# Designing a minibinder for an actinomycete methyltransferase domain

A tryptophan on a surface loop marks this site on a methyltransferase type 11 domain-containing protein from Actinomycetes. The site also includes a strand available for pairing and a cluster of arginines.

Target sequence: MTTIERTAEPAVRGGWRTPAALYRLISSPALRAVLGWDLPRHDVRVITRKPGAVCLEVGSGGGFYTRALKAHLGEGSTLIALDPSARGTRSLEQDLRTLPGADTVCVTGDGCRLPLADDTADTLFYGYSLEEMPDPIGAIREAHRVLAPGGELVLFLWRPVMNRHRRRPVIDLLETLFERDRSAVGPQNLRLVYRKPVEEICAQDELHACPLCTVS

Starting binder, 72 residues: MKVRIELGPPIDPSELPLPDDWEYRPSDGKPGTFEIELDTDDIDDQEDILDANQDAINEALAEFVAELLRRR

Computed backbone of the complex, before any changes:
């Protein structure tokens, strides 16, 4: 067991200070919908649908995003919902059994050591889970390992916890390993989409995706 | 670079005191989201823009929460 020694609360940036009591309430799915404007069915639509896709949700918790991911990915896709809580994982698997959508497997595991081979996943999704990991840098390196070239890395970050100081090394690593496709800043949230580069196997080299290289 | 700002609940951004020179468009169909053009795609710059409008956003959020509680 490693205890996170945090004494300095970032009182900082963005003016969105969350009192401790409100922070505990924000872990409620209903309250997160109101205060963070988390609309899971809408918000997962950022993920590109692809036939036969493999999507890994890291930190599925009580399934706030898992249900929306299952529906969005659709039949024929695979959703792996990973969470460190075995009890939570079993409960979620039961809840999902009757729902239409992607074939879903709930797995108890460590987000810093993903139980997937290299280049296996088409999408990795972190729904406010990176903040809770003891080694977010290691988690991102694992995400890069597991994600197939051209795959999507989707991160929803909780701004009061993942403030500018704390997220700087995380963002720096993401910008080093991936290409950012999208960012969206909300009152309580930062939503990021990254893509693992495909230069070595990329049809882009064959098709020449840069118009400037052929028109000048 | 075009960047996306989420204001929160279903707020009509055209009713907020946002800078007049922003090119506003609803983004990806989510209410309360718009795109603007910035010279940079830096995430901290995006945060600065949102935070500079914090009072208007907090007021709209408070109205949304109050309405949600009345509907219970």
């Amino acid at each position: 067991m490693t205890t996170i020694e945090r004494t300095a609360e970032p009182a900082v940036r963005g003016g969105w200070r969350t009192p401790a009591a409100l922070y505990r309430l924000i872990s409620s799915p209903a309250l997160r919908a109101v205060l963070g404007w988390d609309l899971p069915r809408h918000d997962v639509r950022v993920i590109t649908r692809k036939p036969g896709a493999v999507c890994l949700e890291v930190g599925s918790g009580g399934g706030f995003y898992t249900r929306a991911l299952k529906a969005h990915l659709g039949e024929g896709s695979t959703l792996i919902a990973l969470d460190p809580s075995a009890r939570g994982t079993r409960s979620l698997e039961q809840d999902l059994r009757t729902l239409p959508g992607a074939d879903t497997v709930c797995v108890t595991g460590d987000g810093c050591r993903l139980p997937l081979a290299d280049d296996t996943a088409d999408t990795l999704f972190y729904g406010y889970s990176l903040e809770e990991m003891p080694d977010p840098i290691g988690a991102i390196r694992e995400a890069h390992r597991v994600l197939a070239p051209g795959g999507e890395l989707v991160l929803f970050l909780w701004r009061p916890v993942m403030n500018r100081h704390r997220r700087r090394p995380v963002i720096d690593l993401l910008e080093t390993l991936f290409e950012r496709d999208r960012s969206a800043v909300g009152p309580q949230n930062l939503r990021l989409v990254y893509r693992k580069p495909v230069e070595e196997i990329c049809a882009q080299d064959e098709l020449h995706a840069c118009p400037l290289c052929t028109v000048s | 670079m075009k960047v996306r700002i989420e204001l929160g609940p279903p707020i009509d951004p055209s009713e907020l005191p946002l800078p007049d020179d922003w090119e506003y468009r609803p983004s990806d169909g989510k209410p309360g989201t718009f795109e603007i053009e910035l010279d940079t795609d830096d995430i901290d710059d995006q945060e600065d823009i949102l935070d500079a409008n914090q009072d208007a956003i907090n007021e709209a959020l408070a109205e949304f929460v109050a309405e949600l509680l009345r509907r219970r």

All structures and effects on binding are computed, not measured. Initially, the binder's loops meet that tryptophan, target Trp37, its first strand pairs with the target at Val185, and acidic residues on its helix face target Arg159, Arg164 and Arg167. Every swap is in the binder, and each mutant is compared with its parent, the best design so far.

## Gln46 to Leu

This mutant ranks far higher and becomes the parent. On the helix, Gln46 hydrogen-bonds to target Ser183 and touches Val185, whereas leucine has no steady partner in this model. Binder Met1, Val3 and Leu7 gain contacts with target Arg180, Ser183 and Pro187, respectively, so the benefit may come from a better-seated strand.

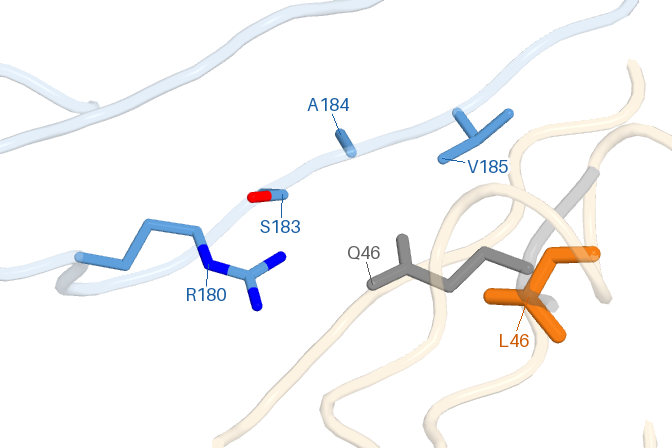
Gln46 to Leu, with the old side chain gray, the new one orange, and target Arg180, Ser183, Ala184 and Val185 blue. The close-ups each come from a single predicted structure, whose polar contacts are dashed; the text follows the consensus of the predictions, so the two can differ.

## Asp28 to Tyr

Tyrosine here ranks far lower. The loop aspartate has no steady target contact, and the mutant cannot be placed reliably, so the cause is unclear.

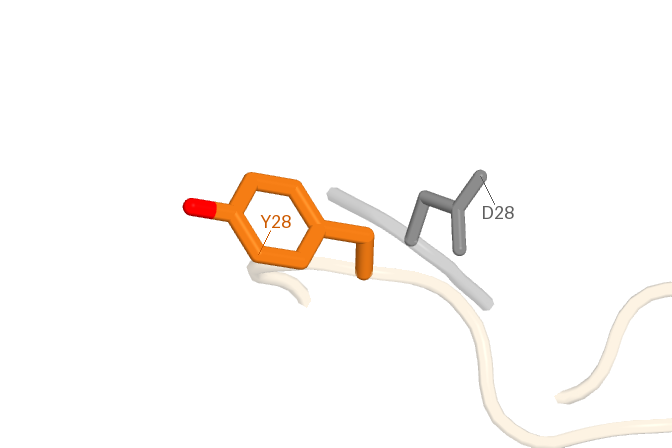
Asp28 to Tyr, overlaid on the parent's pose, with no target residue nearby.

## Val3 to Ala, Gly8 to Pro, Asn58 to Trp, Phe64 to Tyr

Predicted affinity is higher, and all four swaps carry forward. Where Asn58 only grazes the target, tryptophan lies against its Trp16, Thr18, Pro19, Leu22 and Ile26 and hydrogen-bonds to the Arg17 backbone. Pro8 meets target Trp37 and Pro187, position 64 trades target Val34 for Leu35, and Ala3 mostly releases Ser183. Covering more nonpolar surface probably helps, though no swap can be credited alone.

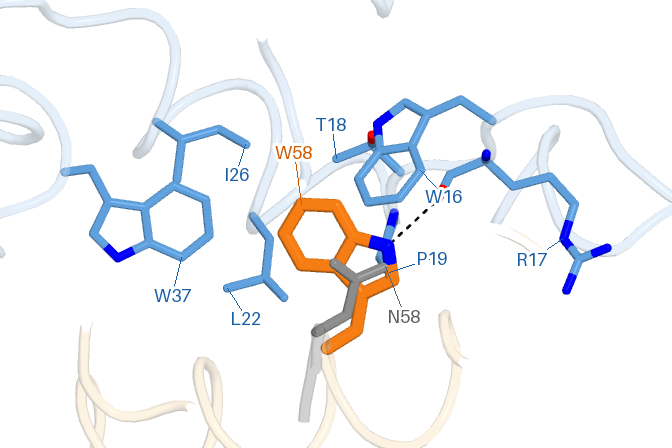
Asn58 to Trp among target Trp16, Arg17, Pro19, Leu22 and Ile26.

## Arg4 to Tyr, Asp55 to Tyr, Ile57 to Tyr, Val65 to Met

The combination ranks lower. Tyr4 adds contact with target Arg182 and Tyr57 bonds to the target's Leu35 backbone, but Tyr55 finds no partner and Met65 loses valine's contact with target Leu25. The binder also shifts, making the loss hard to assign.

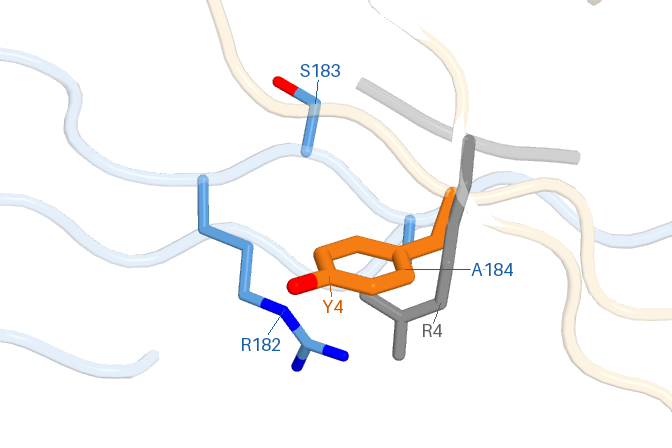
Arg4 to Tyr beside target Arg182, Ser183 and Ala184.

## Arg4 to Ser, Lys30 to Ala, Asp55 to Arg, Val65 to Met

These swaps give far lower predicted affinity. From its loop, Lys30 forms a salt bridge with target Asp43, bonds to the Trp37 backbone and rests on Leu39 and His42. Alanine loses nearly all of this, which plausibly contributes. In the shifted pose, Ser4 keeps the strand pairing, while Arg55 and Met65 make no lasting contact.

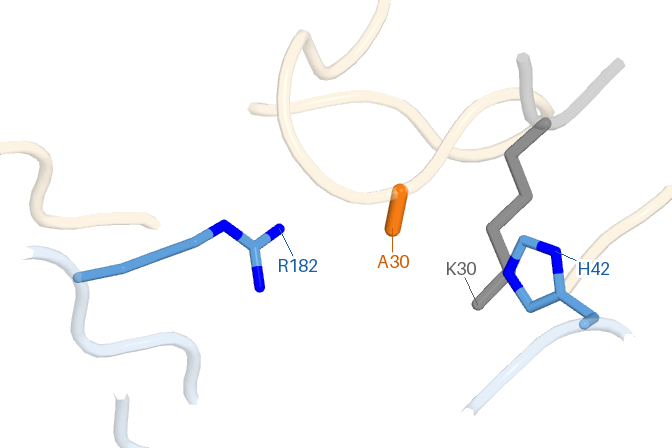
Lys30 to Ala near target His42 and Arg182, with the parent overlaid on the new pose.

## Pro17 to Asp

The ranking is essentially unchanged, and the parent stays. Neither residue engages the target from this loop, which may explain the tolerance.

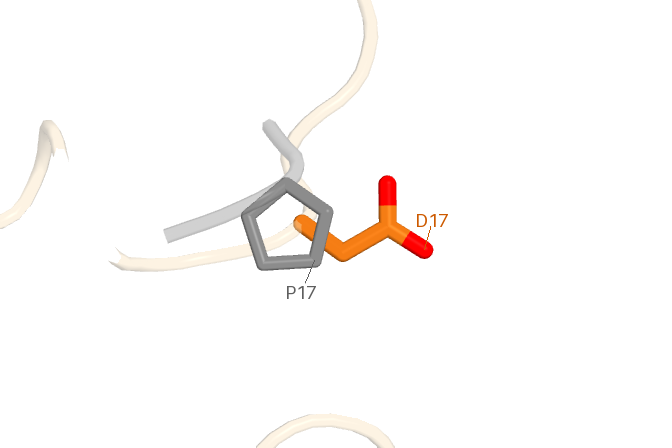
Pro17 to Asp, with no target residue close enough to draw.

## Arg4 to Phe, Leu50 to Asp, Asp55 to Tyr, Trp58 to Met

This mutant ranks far lower. Of tryptophan's target partners, Met58 retains only Leu22. Asp50 gains a salt bridge to target Arg159 but puts a charge against nonpolar Val185. Phe4 adds target Arg182, Tyr55 stays unengaged, and the pose moves. Lost hydrophobic packing likely outweighs the additions.

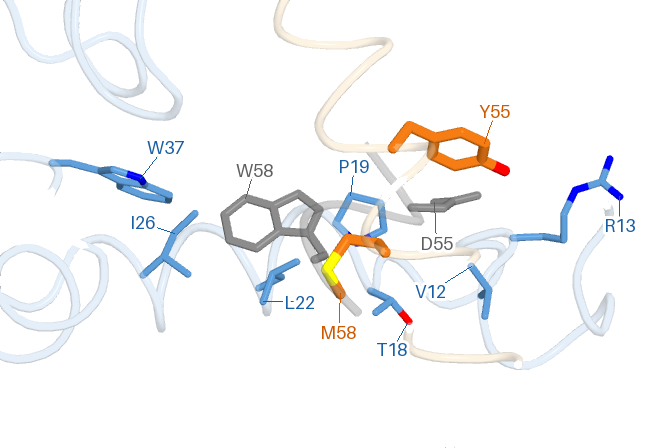
Trp58 to Met and Asp55 to Tyr near target Arg13, Thr18, Pro19, Leu22 and Ile26.

## Trp22 to Tyr

Predicted affinity is lower. Neither ring contacts the target steadily, yet other binder loop contacts rearrange around target Trp37. Trp22 may support the binder's own structure, but the contacts do not establish that.

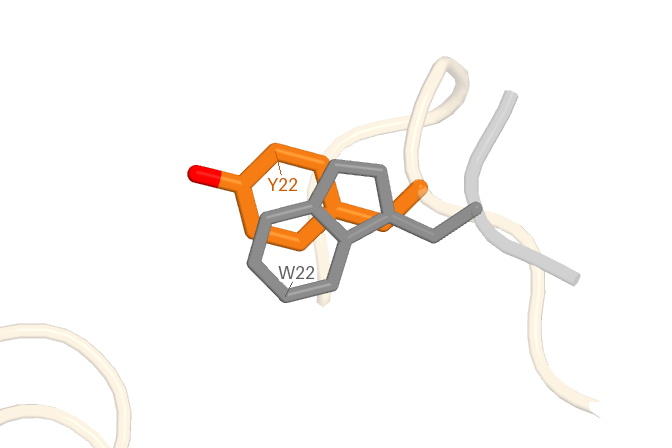
Trp22 to Tyr, with no target residue in range.

## Tyr24 to Val

Valine ranks about level with the parent and is not kept. This loop position has no steady target contact before or after, and the interface is undisturbed.

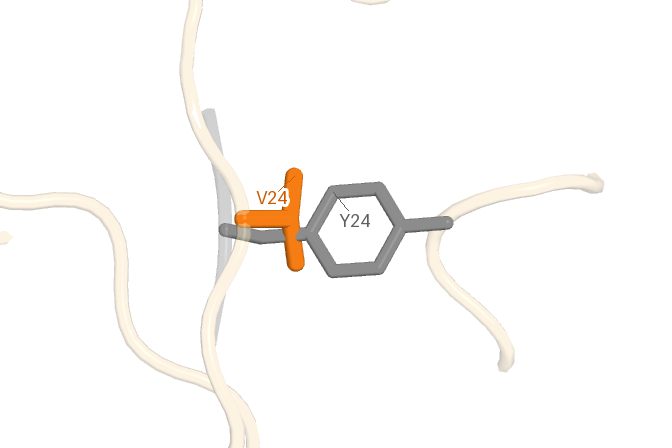
Tyr24 to Val, away from the target.

## Glu47 to Leu

With this swap, predicted affinity is far lower. Glu47 reaches from the helix to form salt bridges with target Arg159, Arg164 and Arg167. Leucine still touches target Arg159 and Arg167 and adds Val185, but cannot balance the arginines, suggesting that this spot needs negative charge.

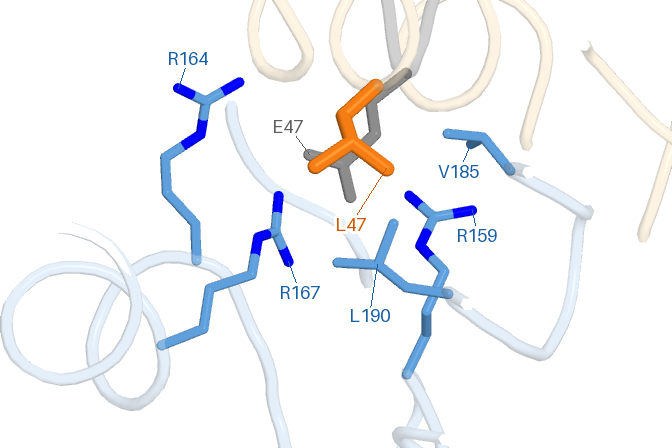
Glu47 to Leu facing target Arg159, Arg164, Arg167 and Val185.

## Pro8 to Gly, Leu46 to Gln, Leu50 to Phe, Trp58 to Asn

Together these rank far lower. Three restore starting residues: Gly8 only brushes target Trp37, Gln46 exchanges the parent's packing on target Val185 for a bond to Ser183, and Asn58 leaves the target's Trp16 patch. The binder shifts, and Phe50's extra reach to target Trp37 and Pro187 apparently cannot compensate.

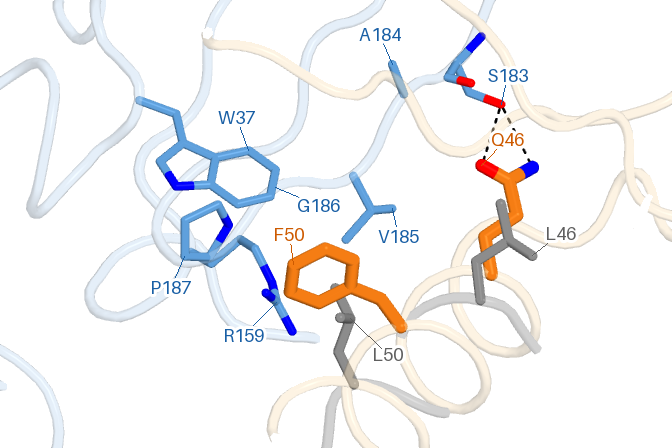
Leu50 to Phe and Leu46 to Gln by target Trp37, Ser183, Val185 and Pro187.

## Ile57 to Tyr

On its own, this helix swap ranks far lower. Both residues rest on target Pro187, but binder Pro9 and Val65 lose their contacts with target Gly36 and Leu25. The larger ring may disturb the surrounding fit, consistent with the earlier Tyr57 mutant.

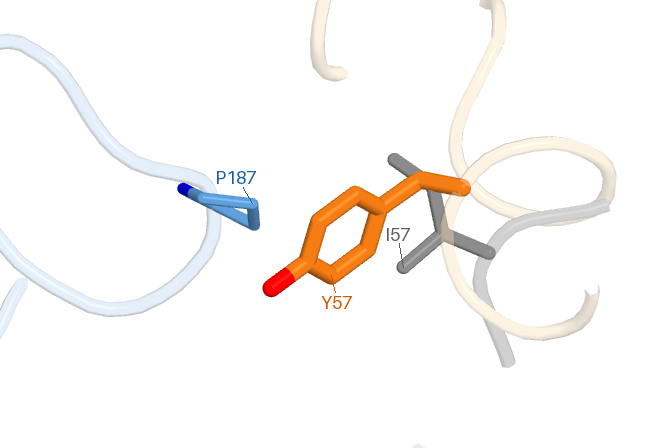
Ile57 to Tyr against target Pro187.

## Gln54 to Asp

The mutant's predicted affinity is lower. Gln54 hydrogen-bonds to the target backbone at Gly15 and Arg17 and lies against Trp16 and Arg17. Aspartate, shorter and lacking the amide donor, keeps none of this. One helical turn away, binder Trp58 loses target Trp16 and Thr18, so glutamine may also hold that target loop in place.

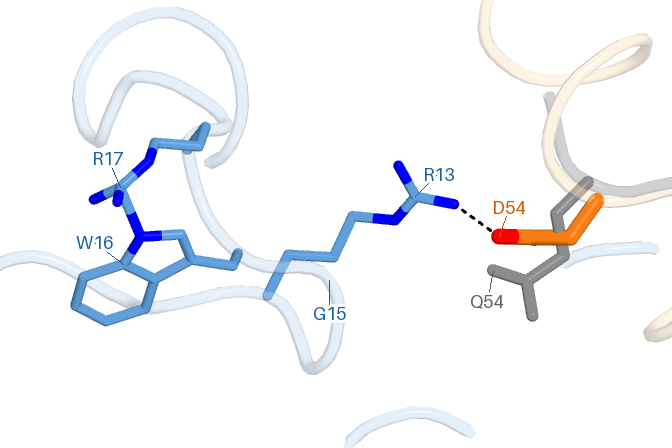
Gln54 to Asp near target Arg13, Gly15, Trp16 and Arg17.

## Pro8 to Gly, Asp41 to Glu, Leu50 to Phe, Trp58 to Asn

This set ranks far lower. Gly8 gives up most of proline's packing, Glu41 loses a backbone hydrogen bond with target Arg180, and Asn58 reaches only target Trp16. Phe50 adds target Pro187. Leu46 remains this time, so it appears insufficient to offset these changes.

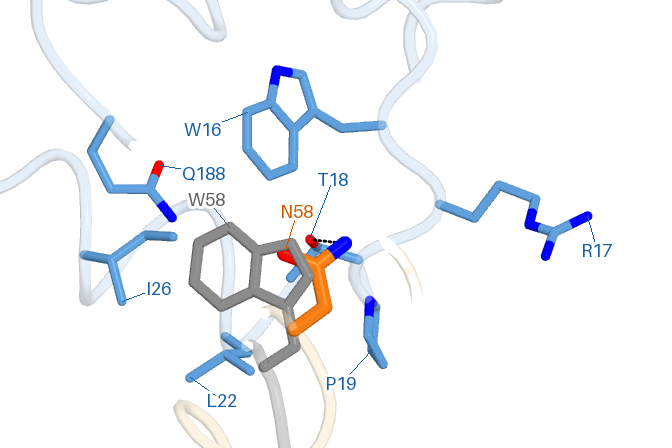
Trp58 to Asn beside target Trp16, Pro19, Leu22 and Ile26.

## Arg4 to Ala, Asp41 to Leu, Ile43 to Val, Trp58 to Tyr

Predicted affinity comes out far lower. Tyr58 keeps target Trp16 and Ile26 and bonds to Gln188, but misses Arg17, Thr18, Pro19 and Leu22. Val43 holds only target Leu190, Leu41 scarcely reaches target Arg180, and Ala4 retains just its backbone bonds. Several of these losses may add up.

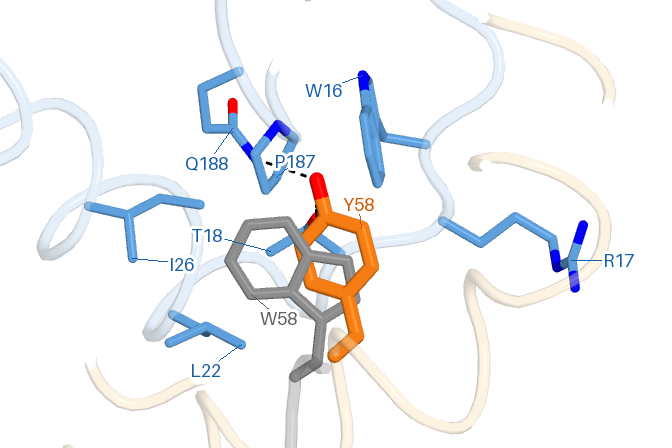
Trp58 to Tyr among target Trp16, Leu22, Ile26 and Gln188.

## Arg4 to Phe

Phenylalanine ranks lower. The strand keeps its backbone bonds to target Ser183 and Val185, and the ring adds contact with Arg182. Farther away, binder Pro9 loses its bond to target Trp37 and binder Leu61 leaves target Leu22, so the cost may be indirect.

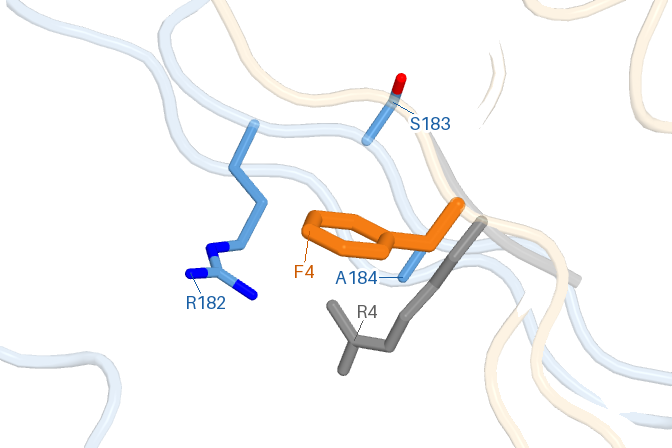
Arg4 to Phe alongside target Arg182, Ser183 and Ala184.

## Leu50 to Trp, Gln54 to Met, Ile57 to Asp, Leu61 to Tyr

The altered helix ranks far lower. Trp50 adds target Pro187, but Met54 and Asp57 both disengage. Leu61 sits against target Leu22, Leu35 and Trp37, whereas tyrosine merely skims Val34. Losing both hydrogen bonds and nonpolar packing is the likely cause.

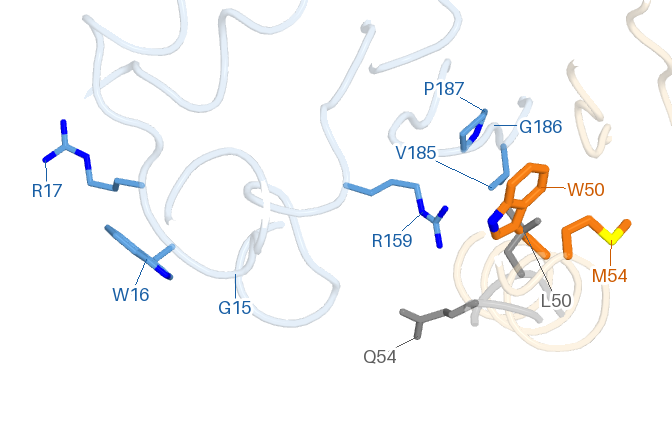
Leu50 to Trp and Gln54 to Met near target Gly15, Trp16, Arg17, Val185 and Pro187.

## What this target wants

The best design ranks far higher than the start and carries Val3 to Ala, Gly8 to Pro, Gln46 to Leu, Asn58 to Trp and Phe64 to Tyr.

Final binder: MKARIELPPPIDPSELPLPDDWEYRPSDGKPGTFEIELDTDDIDDLEDILDANQDAIWEALAEYVAELLRRR

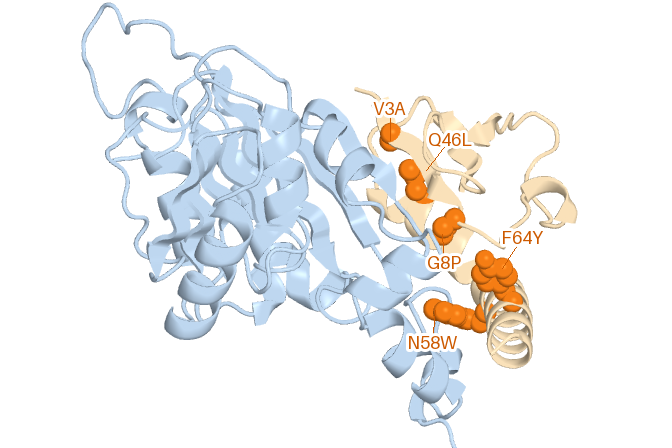
The final complex, with the target pale blue, the binder pale orange and the changed side chains as orange spheres.

On the binder's helix, the predictions favor acidic Glu47 facing the target's arginines, the Gln54 amide reaching the backbone around target Trp16, leucine over glutamine at 46, and isoleucine over tyrosine at 57. Single swaps support each of these.

They also favor a broad Trp58 ring on the target patch from Trp16 to Ile26, Pro8 against target Trp37 and Pro187, positive Lys30 by target Asp43, and aliphatic residues at 43, 50 and 61, although that evidence comes from combined swaps.

The binder's strand pairs through its backbone with every residue tried at position 4, yet arginine remains preferred. Binder positions 17 and 24 tolerate the swaps tried, while Trp22 is best kept. The predictions argue against removing the charge at 47, shrinking 54 or 58, or adding aromatic rings simply because they touch more of the target.